User: The target is an acetyltransferase (GNAT) family protein: MGPRRPPTAETPVIRTARIDDPLARPLLDELRREYTERYGSLGDSELSSVPAAHFAPPDGLLLLLVLDGRPVAGGAYRRHDARTAEVKRMWTASDSRRRGHARTVLAALERAAARAGYTRMHLTTGPRQPEARALYLAAGYTPGFDPAADPETLGPLPFDKVLAPAAPEDAPAAPAVRARAGTATRAGRADR

The starting design is a helical minibinder: MSERQKAMREFYSGKGEEILEKVAKAKGITVEELVEEVRKLGLSFEEQIVLVYRLYEEVKARQ

How does it sit?

Reply: The structures and effects described here all come from computation, not measurement. The binder's first helix lies against target loops, with M8 on P156 and Y12 among Y39, G126, P127 and P156. Binder F11, L20, V35, F45 and Q48 gather around target L42. Along the same target helix, binder E17 hydrogen-bonds to S41 and binder R39 pairs with D44.

User: Binder R39, in helix 3, makes that salt bridge with target D44. How's binding affected by R39K?

Reply: Positively, the prediction says. Lysine keeps the positive charge and the salt bridge, so the contacts don't explain the gain. R39K enters the working design.

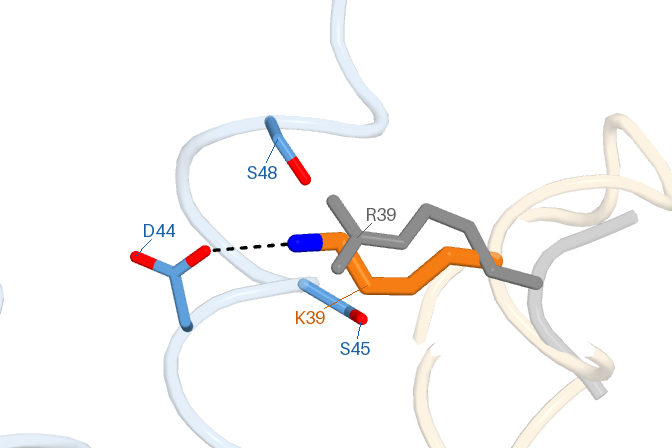
R39K near target D44, S45 and S48, with the old side chain gray, the new one orange and target residues blue. These views use one predicted model apiece and draw its polar contacts as dashes; a bond that most other predictions lack is treated as absent in the text.

User: In helix 1, R9 touches target T153, F11 touches L42, and Y12 nestles between Y39 and the loops. Is binding enhanced by the R9A+F11M+Y12K variant?

Reply: No, predicted binding is greatly diminished, and no reliable pose emerges. Losing both aromatic rings may strip away important packing, but no swap can be blamed individually.

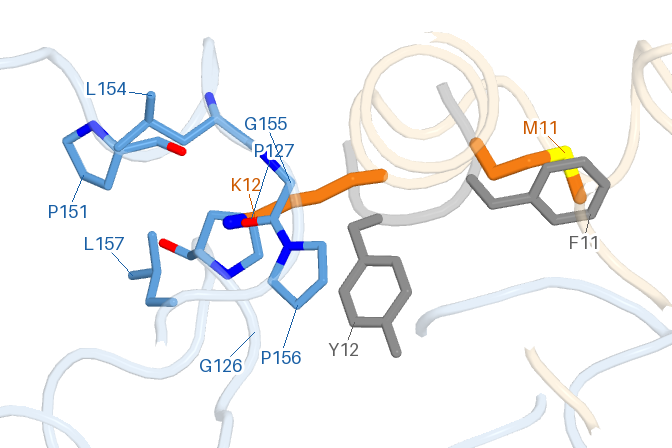
Y12K and F11M laid onto the earlier pose, near target G126, P127 and P156.

User: Binder S13 hydrogen-bonds to target R128 through its backbone. Will S13L let the binder engage the target more strongly?

Reply: Yes, more strongly, as modelled. The backbone bond stays, and leucine rests against R128 and E152, probably covering surface that serine cannot reach. Binder R9 also picks up target L154, while F11 moves from target L42 to Y39. S13L is carried forward.

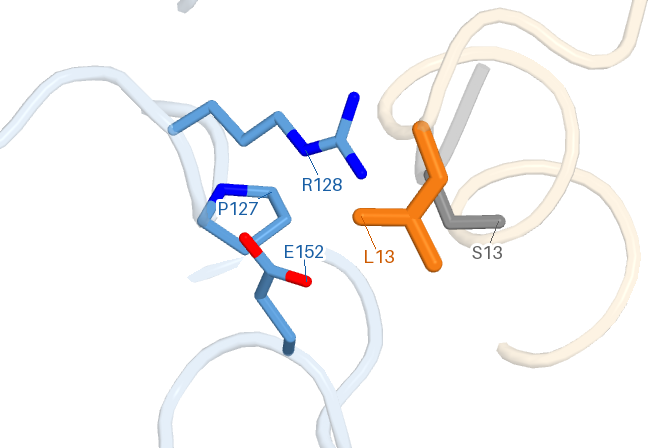
S13L beside target P127, R128 and E152.

User: Binder K22 and E58 have no lasting target contact, and I49, in helix 4, grazes target Y39 and L42. With K22E+I49M+E58K, is binding tightened or loosened?

Reply: Tightened, by the look of the prediction. E22 and K58 stay off the interface and M49 only brushes target L42, but binder F11 and Q48 now lean on L42. The effect may be indirect, and no one swap earns the credit. All three join the working design.

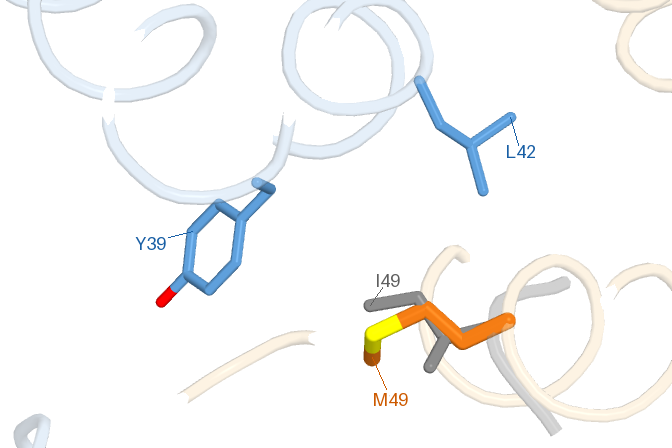
I49M beside target Y39 and L42.

User: Binder E3 makes no regular contact, L13 meets target P127, R128 and E152, and M49 brushes L42. How's binding affected by E3L+L13Q+M49I?

Reply: It isn't, really, in the prediction. L3 stays clear of the target and I49 skims L42. Q13 keeps R128 and E152 and trades P127 for hydrogen bonds to the target backbone at P151 and L154, perhaps an even exchange. The working design stands.

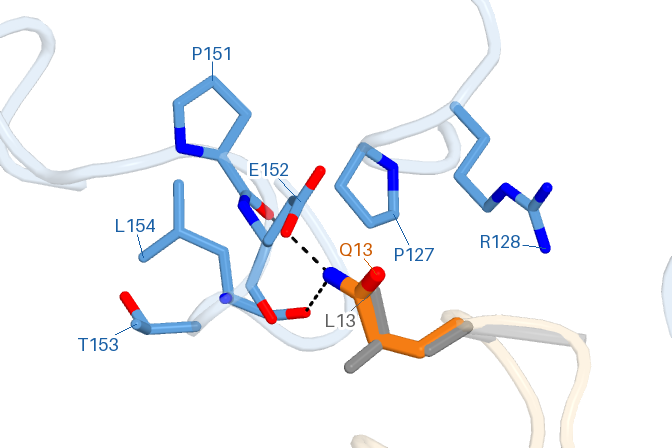
L13Q near target R128, P151, E152 and L154.

User: M8, in helix 1, rests on target P156. Is binding enhanced by the M8W variant?

Reply: No, it is predicted to be sharply diminished. Tryptophan reaches target T124 as well as P156, but binder Y12 loses P156 and picks up R38. The bulky ring probably crowds its neighbour out of place.

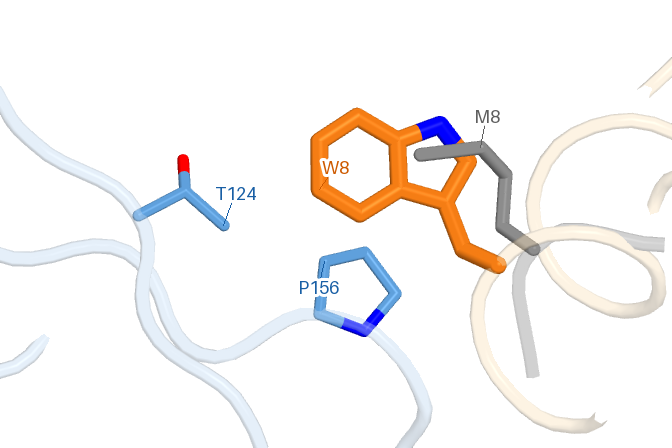
M8W beside target T124 and P156.

User: Binder F11 and Q48 flank target L42, Q48 also hydrogen-bonds to target S45, and G16 grazes target Y39. Will F11S+G16I+Q48N let the binder engage more strongly?

Reply: No, far less strongly by the computation, which finds no convincing pose. Shorter side chains may uncover L42, and isoleucine may not fit where glycine sat, but these effects can't be separated.

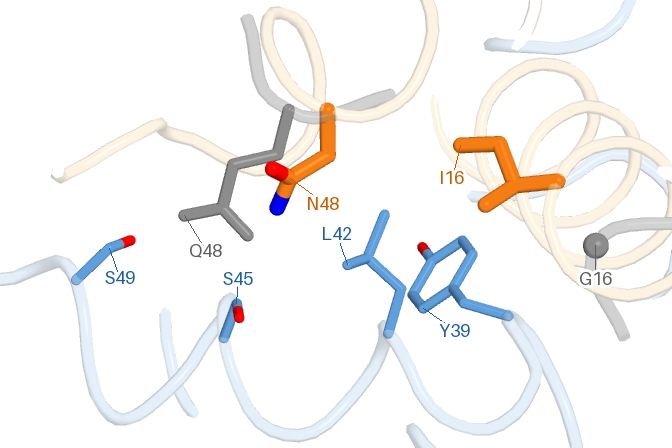
Q48N and G16I laid onto the earlier pose, near target Y39, L42 and S45.

User: Binder M49 only brushes target L42. With M49I alone, is binding tightened or loosened?

Reply: Loosened a great deal, going by the model. I49 settles against target Y39, while binder F11 and Q48 lose L42. Branched isoleucine may disturb that cluster, though context evidently matters: the same swap carries no net cost alongside E3L+L13Q, which the contacts don't explain. M49 stays.

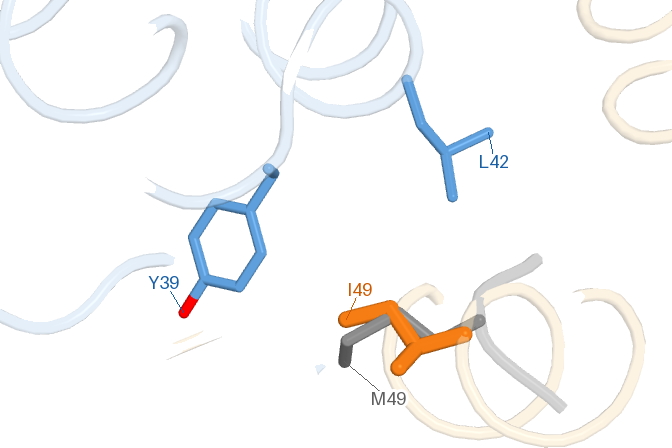
M49I beside target Y39 and L42.

User: Loop residue G14 skims target R38. E17, in helix 2, bonds to the side chain and backbone of target S41, which binder V31 grazes. How's binding affected by G14Y+E17H+V31E?

Reply: Very negatively, in the prediction. Y14 contacts target E37, R38 and R128 and bonds to Q129. H17 merely skims target Y39 and G40, while E31 takes over the S41 bonds. The new contacts may come at the price of a poorer overall fit, though the responsible swap is unclear.

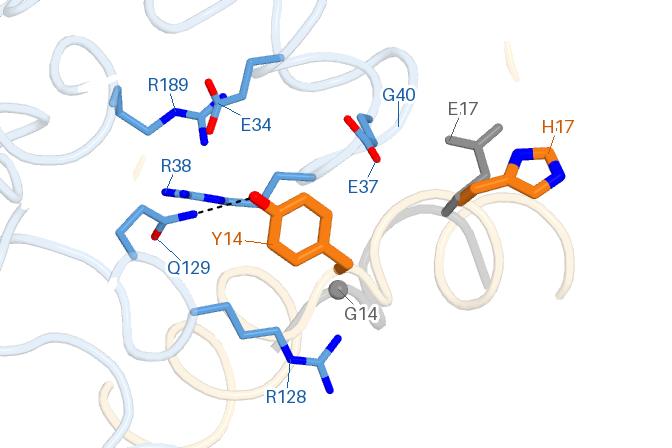
G14Y and E17H near target E37, R38, G40, R128 and Q129.

User: Binder Y12 lies against target Y39, G126, P127, G155 and P156, E17 holds S41, and Q48 meets L42 and S45. Is binding enhanced by the Y12F+E17D+Q48G variant?

Reply: No, computed binding is much diminished. F12 keeps most of its packing and D17 still bonds to S41, but G48 loses the target S45 bond and hardly reaches L42. Glycine can also destabilize a helix, making Q48G a plausible but unproven cause.

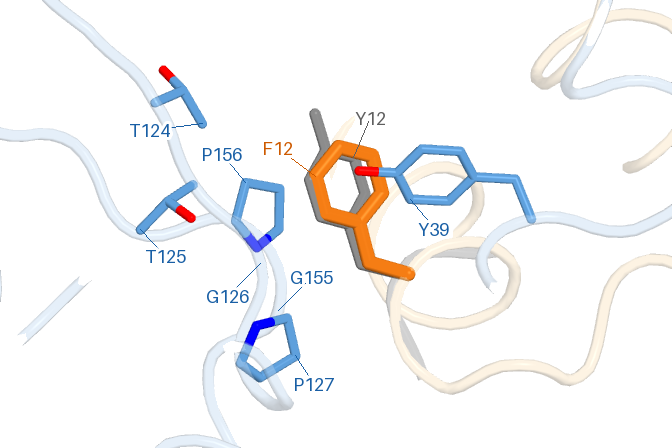
Y12F near target Y39, G126, P127, G155 and P156.

User: Binder G14 skims target R38, K39 pairs with D44, and F45 spreads over target Y39, L42, G43, S45 and E46. Will G14D+K39N+F45M let the binder engage more strongly?

Reply: No, much less strongly, as predicted, with no dependable pose. The variant removes a matching charge, a broad ring and a flexible loop glycine, any of which could matter.

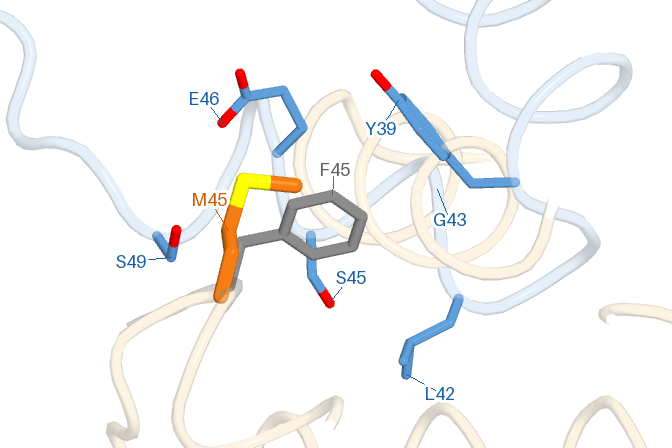
F45M laid onto the earlier pose, near target Y39, L42, G43, S45 and E46.

User: Take that broad contact by binder F45, in helix 4, on its own. With F45W, is binding tightened or loosened?

Reply: Loosened, by the look of the model. Tryptophan covers much the same patch, but exchanges packing on target L42 for a hydrogen bond to its backbone. Phenylalanine's smaller, wholly nonpolar ring probably fits better.

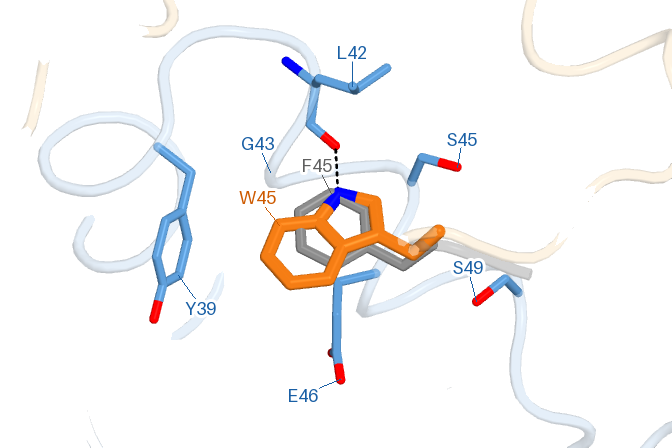
F45W near target Y39, L42, G43, S45 and E46.

User: Binder L13 meets target P127, R128 and E152, E17 holds S41, and K39 pairs with D44. How's binding affected by L13Q+E17N+K39E?

Reply: Negatively, by a wide predicted margin, and the pose is uncertain. E39 would face a like charge in target D44, and N17 may hold S41 poorly, but neither is isolated here.

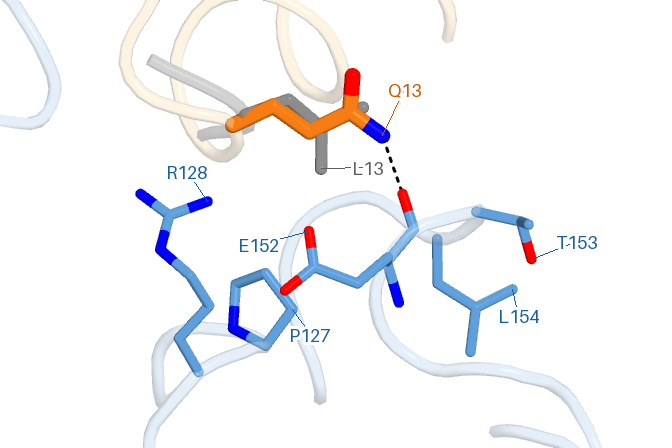
L13Q near target P127, R128 and E152.

User: Starting again from leucine against target P127, R128 and E152, is binding enhanced by the L13Q variant alone?

Reply: No, it is essentially unaltered in the prediction. Glutamine again keeps R128 and E152 and bonds to the backbone of target P151 and L154. Reach seems to matter more here than hydrophobicity. This also points toward the other swaps in the previous variant. The working design keeps L13.

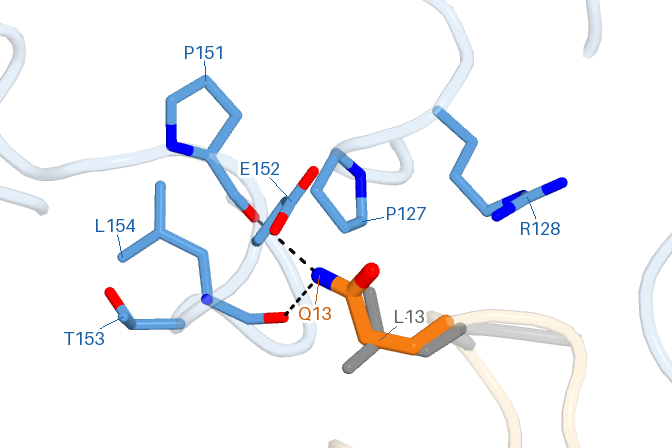
L13Q beside target R128, P151, E152 and L154.

User: Binder L13 lies against those target loops, G16 grazes target Y39, and E17 holds S41. Will L13I+G16A+E17P let the binder engage more strongly?

Reply: No, far less strongly in the model, which settles on no trustworthy pose. Proline cannot make glutamate's hydrogen bonds and may distort helix 2, though the other swaps could contribute.

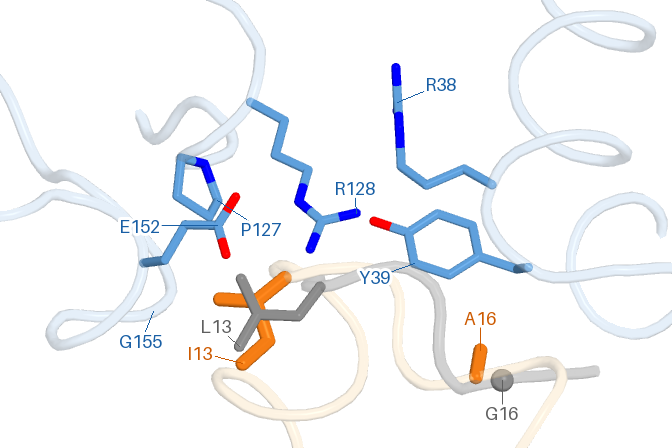
L13I and G16A near target Y39, P127, R128 and E152.

User: Binder E17 bonds to both the side chain and backbone of target S41. With E17R, is binding tightened or loosened?

Reply: Greatly loosened, according to the prediction. Arginine loses those bonds and only skims target T36, Y39 and G40. Binder K39 also loses D44, and F45 and Q48 let go of target S45. A carboxylate accepts hydrogen bonds where arginine cannot, so E17 probably anchors this whole stretch.

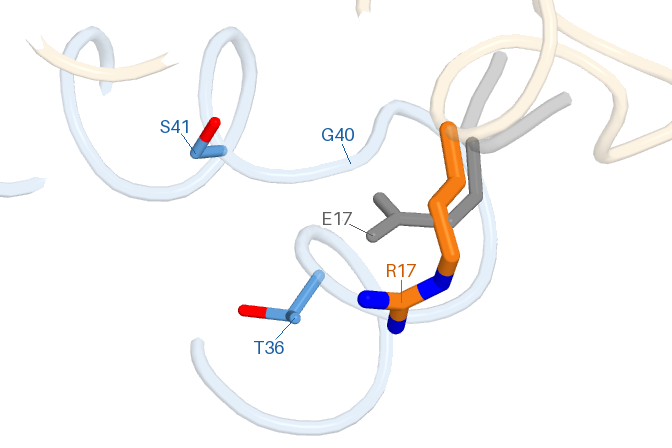
E17R near target T36, G40 and S41.

User: Binder Y12 sits among target Y39, G126, P127, G155 and P156. How's binding affected by Y12N?

Reply: Very negatively, as computed. Asparagine keeps only P127 from that set and bonds to the target L154 backbone. The pose shifts, with binder M8, R9 and L13 losing P156, G155 and P127 respectively. The ring likely fills a space that holds helix 1 in position.

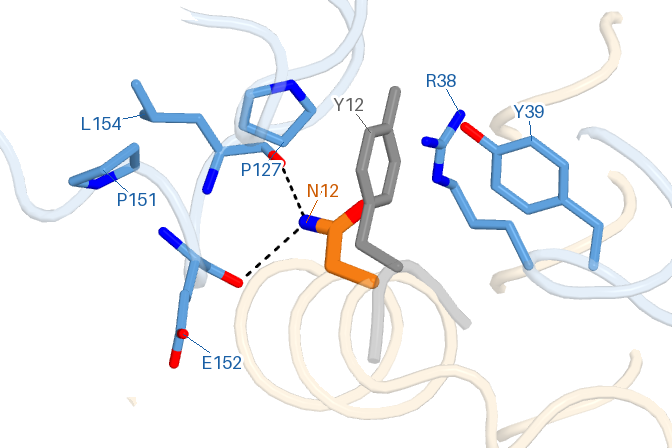
Y12N, with the old binder laid onto the new pose, near target Y39, P127 and L154.

User: Which design comes out best, and what does this target want?

Reply: The best carries S13L+K22E+R39K+I49M+E58K. It is predicted to bind far better than the start, with a confidently modelled interface: MSERQKAMREFYLGKGEEILEEVAKAKGITVEELVEEVKKLGLSFEEQMVLVYRLYEKVKARQ

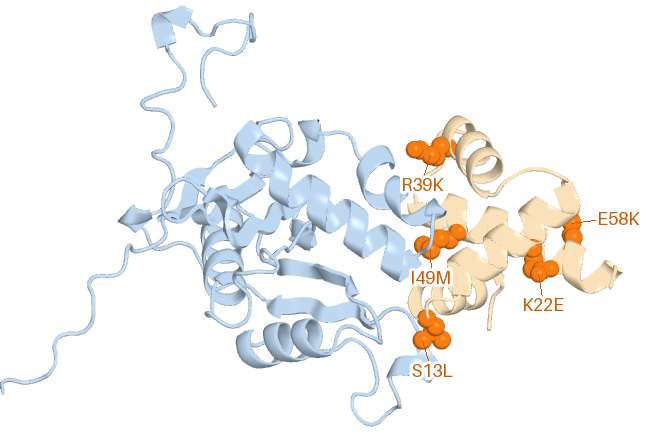
The final complex, target pale blue and binder pale orange, with side chains that differ from the start as orange spheres.

The predictions favor a binder that grips two neighbouring patches. At the target loops around P127 and P156, they favor an aromatic ring at binder position 12, methionine over tryptophan at 8, and a side chain with some reach at 13, where leucine and glutamine do about equally well.

Along the target helix, they favor glutamate at binder 17 for S41 and a positive charge at 39 for D44, with lysine ahead of arginine. Target L42 is enclosed by binder F11, L20, V35, F45 and Q48, though only F45 is varied alone among them. Methionine is the safer neighbour at 49.

They argue against a small polar residue at binder 12, arginine at 17 and tryptophan at 8 or 45. Here an extra contact tends not to pay when it displaces existing packing.